Designing an antibody Fv against a helix-turn-helix regulator

The target is a helix-turn-helix transcriptional regulator from Microbacteriaceae, possibly a single domain of the full protein. The site of interest combines a stretch near its N-terminus with two strands and their neighboring loops.

Target sequence: MTDSTRRAWATPEQVAEWLQLGKAGTQKLRKMRREGNGPKFVTIGREVRYAWADVHAWCAARRDAPRG

The binder is an antibody Fv, starting from this design: VH: EVQLVQSGGDLVQPGGSLRLSCAVSGFTFTNAFMTWVRQAPGRGLEWVSLIIDPTFISYADSVKGRFTISRDNSKNTLYLQMNSLRVEDTAVYYCAREIIRVPGYEPKSYWGQGTLVTVSS VL: DIQMTQSPSALSASVGDRVTITCQASQDVDGFLNWYQQKPGKAPKLLIYDTSKLQTGVPSRFSGGGSGTDFTFTISSLQPEDIATYYCHQDFSKPYTFGQGTKVELK

In silico complex, binder last:
């Protein structure tokens, strides 16, 4: 893996760490996926991937999300 | 219209090198999951390599250490650098967009037309 | 690596016949089993993904089924345009592997 190229995709572990979800962070992300919540994701076989752009957009939307 | 236009196939000697190209249009290439699949004459399909980005690259054991998959997002082009070629690498090589599953959406599969690589003395 | 074994390797059938192809994986693929059609000189075409889900635009005479390690692909009434080689493919675990193919010919 080269460190000189910005990664476009993240694993659930990387997203959980970036969001500071703490212990069981990947389990929290899996629960969000099951419930139709959280950042947009894709699957390849049994693997889950998030686009960093979608993670950042999800966070931005939640910062200013209306109550309702 | 989706197009995957391949080039770079040739006749080469064993031990030689060749670079295949796959120029893409009709979908957003930057985040696409791209793959190479080959088919020896009269034989079945064999997966060769997958690239998502530099941190997500995978190879079949038969080509590890000899082949390198790469992409140039500024040119919408996928590459396969093939070194230390062997006679058994003789095949039609296809580039393709890998099947990904997005909730609520039908996965789509797109393939190039194929390019022949012949390794023979 | 997950090995995919198709049966039969070739078959001949008449227009209107029911054609069945089987695919056995060397280990459980959790339903990540796809079927491709390939005509001579052409790239493979995805017909069925995730065991039984038919791609839009693929005729309803094609179907897939199975679970675990044992999968089937069926053409309920063979048409002349269905003459091709058919491949099962797993994309559960890398390396993603294909069956050896089944060539379907007119009798």
């Amino acid at each position: 893996m080269t460190d000189s190229t910005r990664r476009a995709w993240a694993t659930p572990e990387q997203v959980a760490e970036w969001l500071q979800l703490g212990k069981a962070g990947t389990q929290k992300l899996r629960k969000m996926r099951r419930e139709g919540n959280g950042p947009k994701f894709v699957t390849i076989g049994r693997e889950v991937r998030y686009a960093w752009a979608d993670v950042h957009a999800w966070c931005a939307a939640r910062r200013d999300a209306p109550r309702g | 219209e989706v197009q995957l236009v391949q080039s770079g196939g040739d006749l080469v000697q064993p031990g030689g090198s060749l670079r295949l190209s796959c120029a893409v249009s009709g979908f957003t290439f930057t985040n696409a999951f791209m793959t190479w699949v080959r088919q020896a004459p009269g034989r079945g399909l064999e997966w060769v390599s997958l690239i998502i980005d530099p941190t997500f690259i995978s190879y079949a054991d038969s080509v590890k250490g000899r082949f390198t998959i790469s992409r140039d997002n500024s040119k919408n082009t996928l590459y396969l650098q093939m070194n230390s070629l062997r006679v058994e690498d003789t095949a039609v090589y296809y580039c393709a967009r890998e099947i990904i599953r997005v909730p609520g959406y039908e996965p789509k599969s797109y393939w190039g037309q194929g390019t022949l690589v012949t390794v023979s003395s | 690596d997950i090995q995919m074994t198709q049966s039969p390797s070739a078959l001949s059938a008449s227009v209107g016949d029911r054609v069945t192809i089987t695919c056995q994986a060397s280990q459980d693929v959790d339903g990540f089993l796809n079927w491709y059609q390939q005509k001579p000189g052409k790239a493979p075409k995805l017909l069925i993904y995730d065991t039984s889900k038919l791609q839009t635009g693929v005729p309803s005479r094609f179907s897939g089924g199975g679970s675990g390690t044992d999968f089937t692909f069926t053409i309920s009434s063979l048409q002349p345009e269905d003459i091709a080689t058919y491949y099962c493919h797993q994309d559960f675990s890398k390396p993603y592997t294909f069956g050896q193919g089944t060539k379907v010919e007119l009798k």

On the target, the site covers Thr5 to Trp9, Phe41 to Glu47, and Arg49. Binder residues are marked VH or VL and numbered sequentially along each chain, not by an antibody scheme. All structures and outcomes here come from computation, and none from measurement. Each variant is made from, and compared with, the best design so far, called the incumbent. The first incumbent is the starting design, which has no reliably modelled position on the target.

1. Is predicted binding worse or better with VH Val102Ile/VL Phe32Gln? Neither; it is essentially unchanged. CDR-H3 gains a slightly larger aliphatic side chain, and CDR-L1 trades an aromatic ring for a polar amide. Neither the incumbent nor the variant docks convincingly, so there are no contacts to compare. The starting design stays.

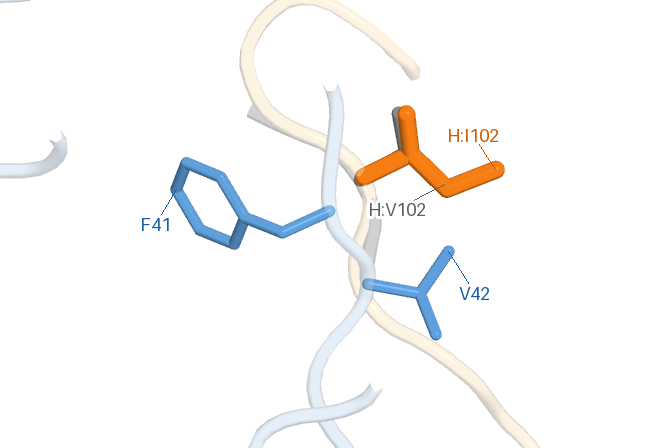
VH Val102Ile is shown with target Phe41 and Val42, with the old side chain gray, the new one orange and target residues blue, as in all close-ups. Only one of the repeated predictions is pictured each time, with dashes for its possible hydrogen bonds; the discussion ignores those that don't recur across predictions.

2. Should the VH Ile52Trp/VL Phe92Leu variant be expected to bind worse than the incumbent? No, about the same. A bulky indole enters CDR-H2 while CDR-L3 gives up a ring but stays hydrophobic. The placement on the target remains uncertain, and neither substitution is kept.

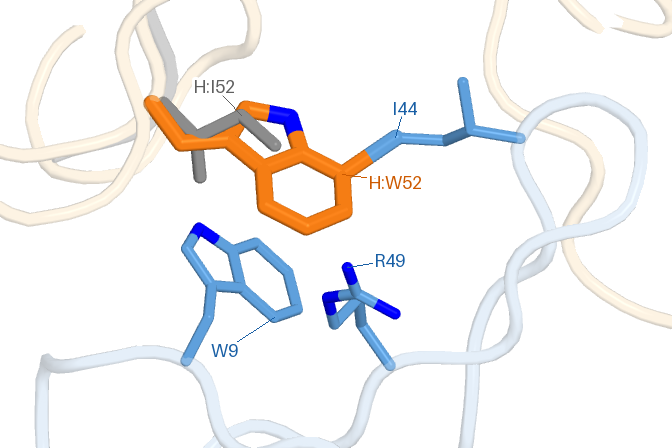
VH Ile52Trp is shown with target Trp9, Ile44 and Arg49.

3. Is VL Tyr96Phe a help, a hindrance, or neither for predicted binding? Neither, really. The substitution removes only a hydroxyl from a CDR-L3 ring. Without a dependable model of the complex, this says little about what the position prefers, and the incumbent stands.

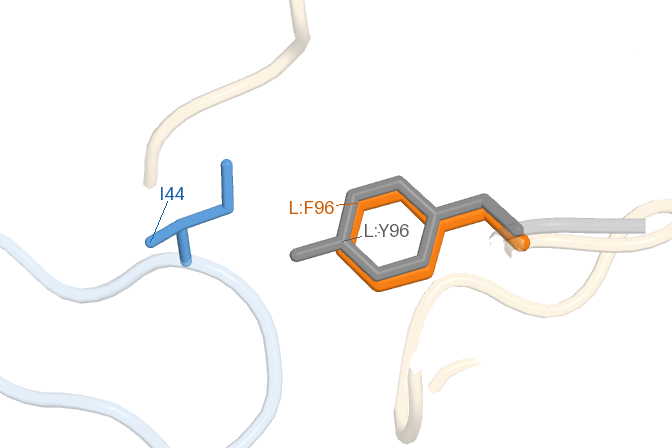
VL Tyr96Phe is shown with target Ile44.

4. Which direction does predicted binding move with VH Pro103Phe/VL Phe92Met? Nowhere; it stays about flat. A backbone-constraining proline in CDR-H3 becomes aromatic, and a CDR-L3 ring becomes a flexible thioether. The binder still finds no settled position, so both are dropped.

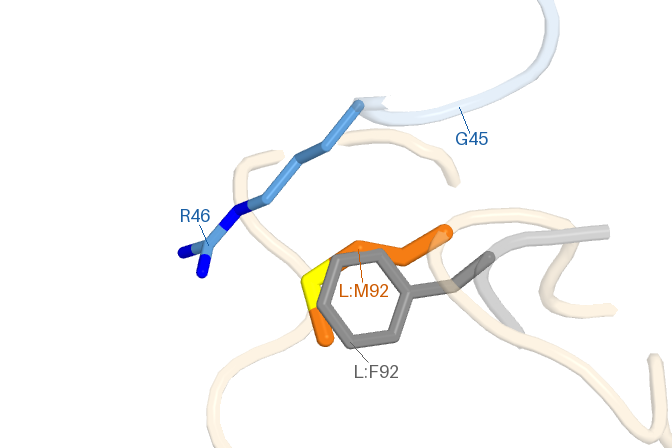
VL Phe92Met is shown with target Gly45 and Arg46.

5. Does VH Phe56Val/VL Phe32Tyr/VL Phe92Tyr/VL Tyr96Pro make predicted binding worse or better? Worse. Two VL rings gain hydroxyls, while rings in CDR-H2 and CDR-L3 give way to smaller side chains. No trustworthy contacts exist to explain the decline or assign it to one substitution. The starting design remains the incumbent.

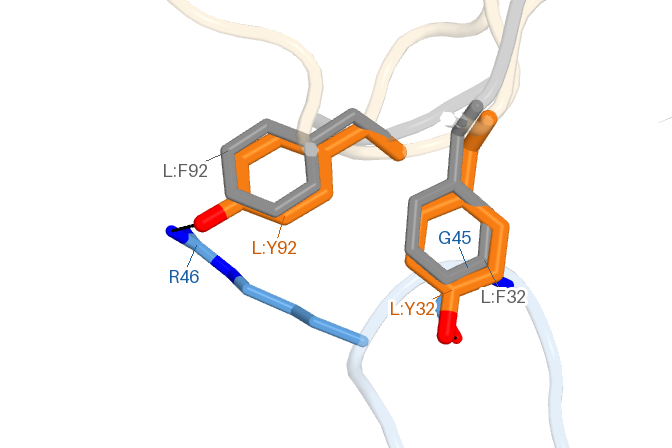
VL Phe92Tyr and VL Phe32Tyr are shown with target Gly45 and Arg46.

6. Is the VH Phe33Leu/Pro54Val/Thr55Glu/Arg101Lys variant predicted to bind worse than the incumbent? Yes, worse. It alters all three VH loops, removing a ring from CDR-H1, replacing a proline and adding an acid in CDR-H2, and exchanging one base for another in CDR-H3. The docking is again too uncertain to show why, and the variant is set aside.

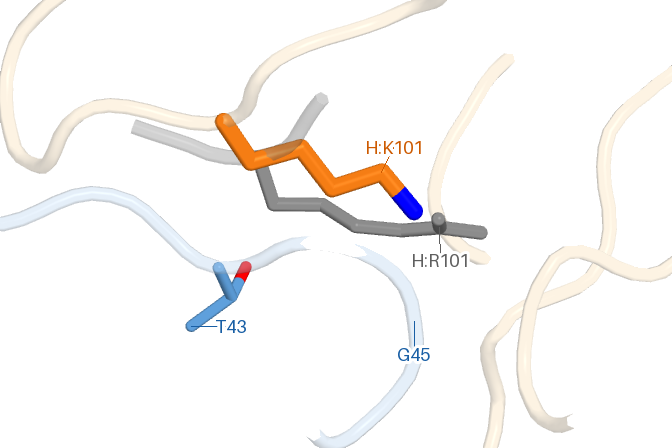
VH Arg101Lys is shown with target Thr43 and Gly45.

7. What is the computed verdict on VH Asn31Asp/Phe33Pro: help, hindrance, or neither? A help. The binder now takes up a well-defined position. In CDR-H1, the backbone of VH Asp31 hydrogen-bonds to target Trp9, and VH Pro33 rests against target Ile44. Proline may restrict the loop to a shape that fits, or the acid may suit this arginine-rich surface, but the two effects cannot be separated. Both substitutions enter the new incumbent.

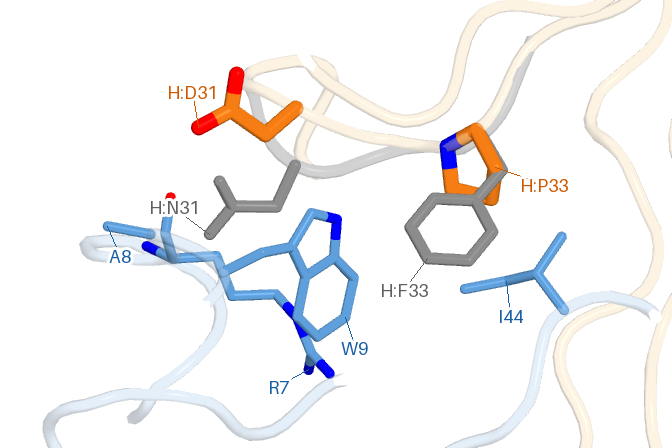
VH Asn31Asp and Phe33Pro are shown with target Arg7, Ala8, Trp9 and Ile44, the two designs superimposed.

8. Which way does VL Phe92Tyr move predicted binding? Hardly at all. With either ring, this CDR-L3 residue lies against target Arg46 and hydrogen-bonds to it through the binder's backbone, so the added hydroxyl appears to contribute little. Elsewhere, VH Asp31 gains a hydrogen bond to the backbone of target Ala8, without evident benefit. The incumbent is retained.

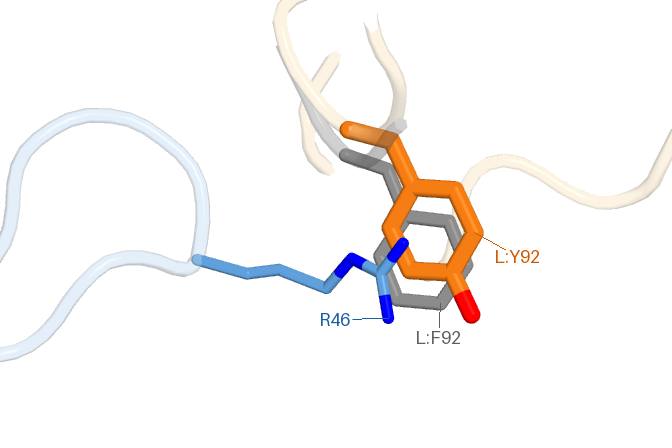
VL Phe92Tyr is shown with target Arg46.

9. Is modelled binding worse or better with VH Thr28Leu/Asp31Asn/Ile99Leu/Val102Leu? Worse. VH Asn31 keeps the backbone bond to target Trp9 and adds contact with Ala8 and Trp9. VH position 28 still makes no lasting contact, position 99 still only grazes the target, and Leu102 meets target Val42 as valine does. The losses lie elsewhere: VH Pro103 leaves target Phe41, and VL Phe32 leaves target Arg46. Replacing two beta-branched residues may reshape CDR-H3, though no single cause is isolated. Nothing is carried forward.

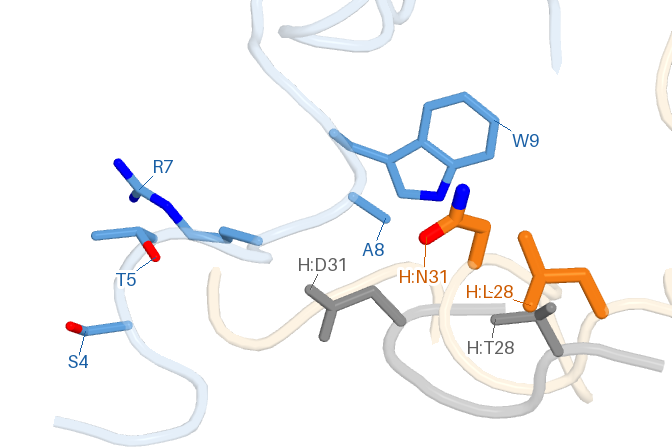
VH Asp31Asn and Thr28Leu are shown with target Ser4, Thr5, Arg7, Ala8 and Trp9.

10. Should VH Asp31Asn/VL Phe32Tyr be expected to bind worse than the incumbent? No, it is predicted to bind better. VH Asn31, the original residue, keeps its backbone bond and now also leans on target Trp9. VL Tyr32 covers target Gly45 and Arg46 just as phenylalanine does. A neutral amide may sit more comfortably against the indole, but Asn31 also appears in the poorer variant 9, and the credit here cannot be divided. This pair becomes part of the incumbent.

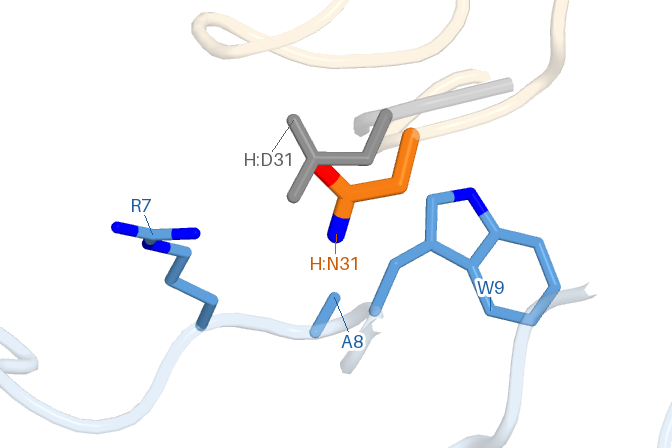
VH Asp31Asn is shown with target Arg7, Ala8 and Trp9.

11. Does VH Ile100Gly/VH Arg101Lys/VH Val102Glu/VL Tyr96Trp help predicted binding, hinder it, or neither? It hinders. In the incumbent, VH Ile100 and Val102 both press against target Val42, whereas glycine and glutamate merely brush that strand. VH Lys101 preserves the backbone-to-backbone bond with target Thr43, and VL Trp96 makes fuller contact with target Ile44 and Gly45 than tyrosine does. Stripping both hydrophobic neighbors from Val42 plausibly outweighs that gain, and glycine may also loosen the loop. The incumbent holds.

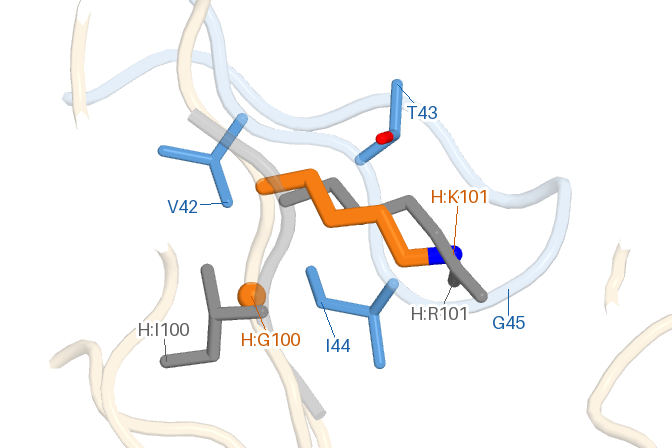
VH Arg101Lys and Ile100Gly are shown with target Val42, Thr43, Ile44 and Gly45.

12. In which direction does computed binding move with VH Phe56Gln? Upward. The CDR-H2 phenylalanine lies against target Glu47, a charged partner for a nonpolar ring. Glutamine instead hydrogen-bonds to the backbone of target Trp9 and to Arg49, probably because its amide can both donate and accept. The binder shifts as well. VH Ile52 moves from target Glu47 and Arg49 to Trp9, which VH Asn31 no longer leans on, and VH Asp53 meets target Arg6 and bonds to the Ala8 backbone. This substitution is tested alone, so it earns the credit, and it is kept.

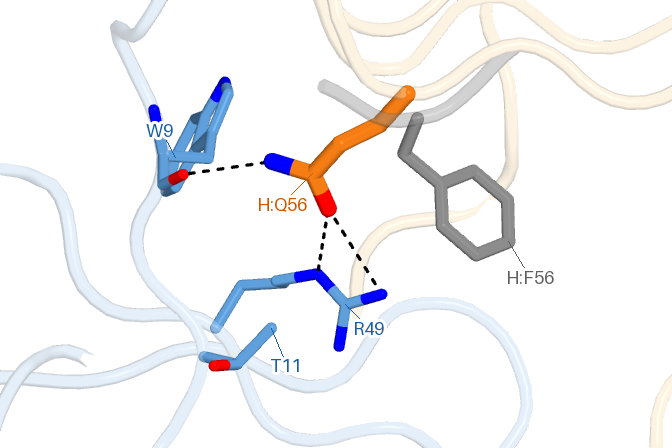
VH Phe56Gln is shown with target Trp9, Thr11 and Arg49, the two designs superimposed.

13. Is binding predicted to be worse or better with VH Arg101Asn/VL Tyr96Gly? Far worse. The incumbent's VH Arg101 pairs its backbone with that of target Thr43 and also hydrogen-bonds to the Gly45 backbone, while VL Tyr96 sits at the fringe of target Ile44 and Gly45. The variant no longer docks reliably at all. Asparagine lacks arginine's reach, and glycine may leave a cavity that unsettles the neighboring loops. Either or both could be responsible, and both are discarded.

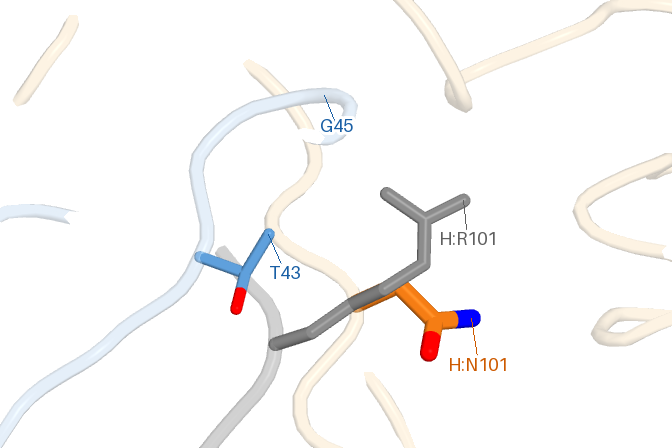
VH Arg101Asn is shown with target Thr43 and Gly45, the two designs superimposed.

14. Is VL Phe92Tyr expected to bind worse than the present incumbent? No, about the same. As in variant 8, both rings lie along target Arg46, and the backbone hydrogen bond persists. The position seems indifferent to the hydroxyl in either background, and the incumbent is unchanged.

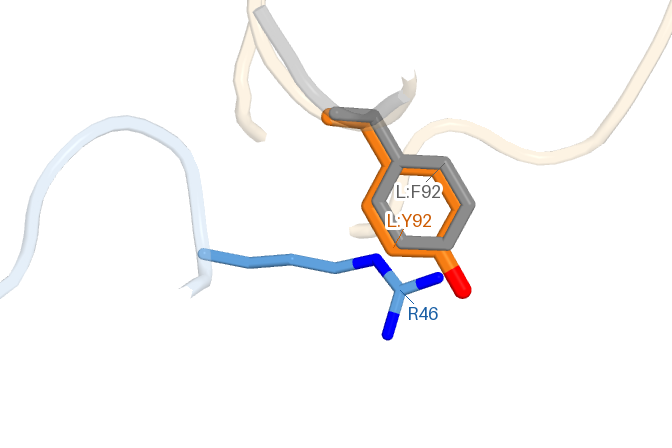
VL Phe92Tyr is shown beside target Arg46.

15. For predicted binding, is VH Pro33Phe/VL Phe92Tyr/VL Lys94Arg/VL Tyr96Phe a help, a hindrance, or neither? A help. VH Pro33 reaches only target Ile44, while the restored phenylalanine spans Trp9, Val42, Ile44 and Arg49. VL Phe96 settles against Ile44, as do VH Leu50 and Glu98. VL Tyr92 keeps its contacts, and VL Arg94 keeps the salt bridge to target Glu47, though it brings positive charge near Arg49. VH Asn31 loses its hold on target Ala8 and Trp9, and VH Arg101 its bond to Gly45. Fuller burial of the hydrophobic patch is the likeliest explanation, although no substitution is proven responsible. All four join the incumbent.

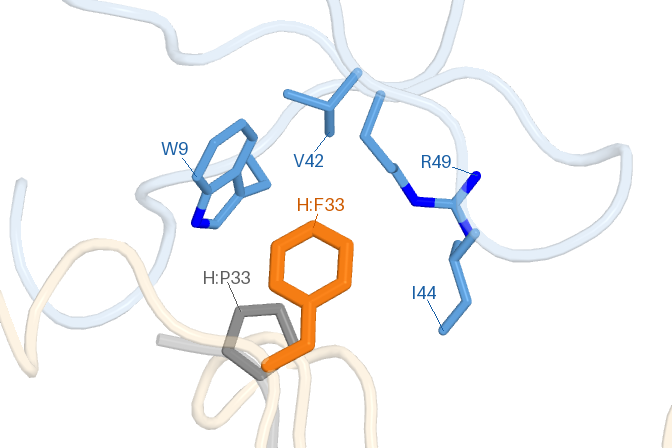
VH Pro33Phe is shown with target Trp9, Val42, Ile44 and Arg49.

16. Where does modelled binding go with VH Phe33Gly/Asp53Glu? Sharply downward. VH Gly33 scarcely reaches target Ile44, giving up the ring's broad coverage. VH Asp53 lies against target Arg7 and bonds to the backbone of Ala8 and Trp9, whereas the longer glutamate rests on Trp9 and bonds to Arg49 through its own backbone. The binder shifts and picks up other contacts, but VH Leu50 leaves target Ile44, and VH Ile52 and Gln56 lose their links to Trp9. The hydrophobic center and its polar border seem to be disrupted together, so the blame cannot be apportioned. The variant is rejected.

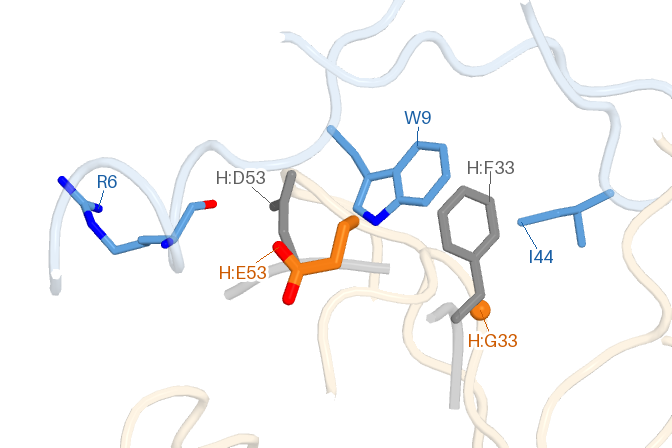
VH Asp53Glu and Phe33Gly are shown with target Arg6, Trp9 and Ile44, the two designs superimposed.

17. Does VH Ile100Thr leave predicted binding worse or better? Neither; it is about level. Isoleucine sits against target Val42, while the smaller, polar threonine only skims Thr43 and Ile44. That contact therefore looks dispensable, perhaps because VH Phe33 and Val102 also cover Val42 in the incumbent. The substitution is not adopted.

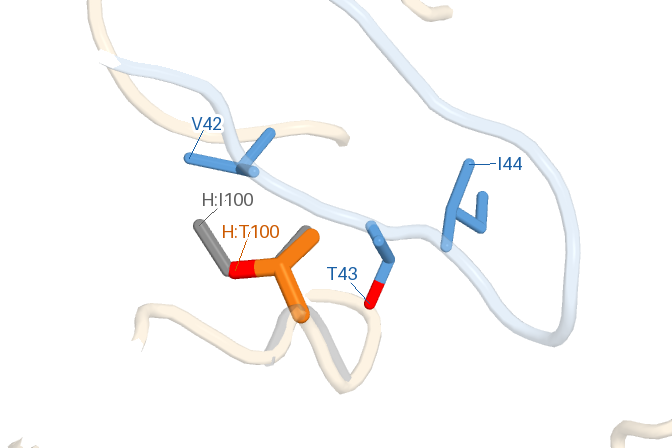
VH Ile100Thr is shown with target Val42, Thr43 and Ile44.

The best design overall is variant 15, which has a confidently modelled interface and is predicted to bind far better than the start. It carries VH Phe56Gln/VL Phe32Tyr/VL Phe92Tyr/VL Lys94Arg/VL Tyr96Phe, with VH positions 31 and 33 back at their original residues.

Final design: VH: EVQLVQSGGDLVQPGGSLRLSCAVSGFTFTNAFMTWVRQAPGRGLEWVSLIIDPTQISYADSVKGRFTISRDNSKNTLYLQMNSLRVEDTAVYYCAREIIRVPGYEPKSYWGQGTLVTVSS VL: DIQMTQSPSALSASVGDRVTITCQASQDVDGYLNWYQQKPGKAPKLLIYDTSKLQTGVPSRFSGGGSGTDFTFTISSLQPEDIATYYCHQDYSRPFTFGQGTKVELK

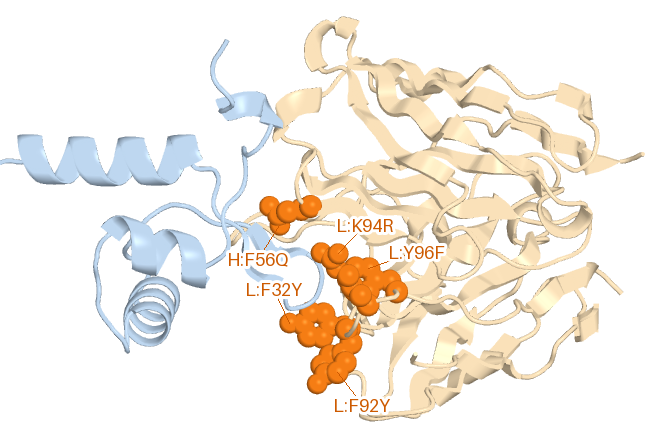
The whole final complex is shown with the target pale blue, the binder pale orange and the side chains that differ from the start as orange spheres.

The predictions favor a binder that covers the target's Trp9, Val42 and Ile44 with nonpolar side chains. An aromatic ring at VH 33 spans this patch, supported by aliphatic VH Leu50 and Ile52 and by VL Phe96. The ring is not sufficient alone, since the starting design has it too. VH Val102 and Pro103 extend the cover along target Val42 and Phe41, while VH 100 tolerates threonine.

Around the patch, the models favor well-placed polar groups. The clearest case is glutamine at VH 56, linking the target's Trp9 backbone and Arg49. The short acid VH Asp53 engages the Ala8 and Trp9 backbone, and VH Arg101 pairs backbone to backbone with target Thr43. Aromatic residues at VL 32 and 92 flank target Arg46, with phenylalanine and tyrosine equivalent at 92, and a basic residue at VL 94 meets target Glu47.

The predictions argue against phenylalanine at VH 56 and against removing both hydrophobic residues at VH 100 and 102. The steepest computed losses come from glycine at VH 33 combined with glutamate at VH 53, and from asparagine at VH 101 combined with glycine at VL 96, so these pairings are the first to avoid.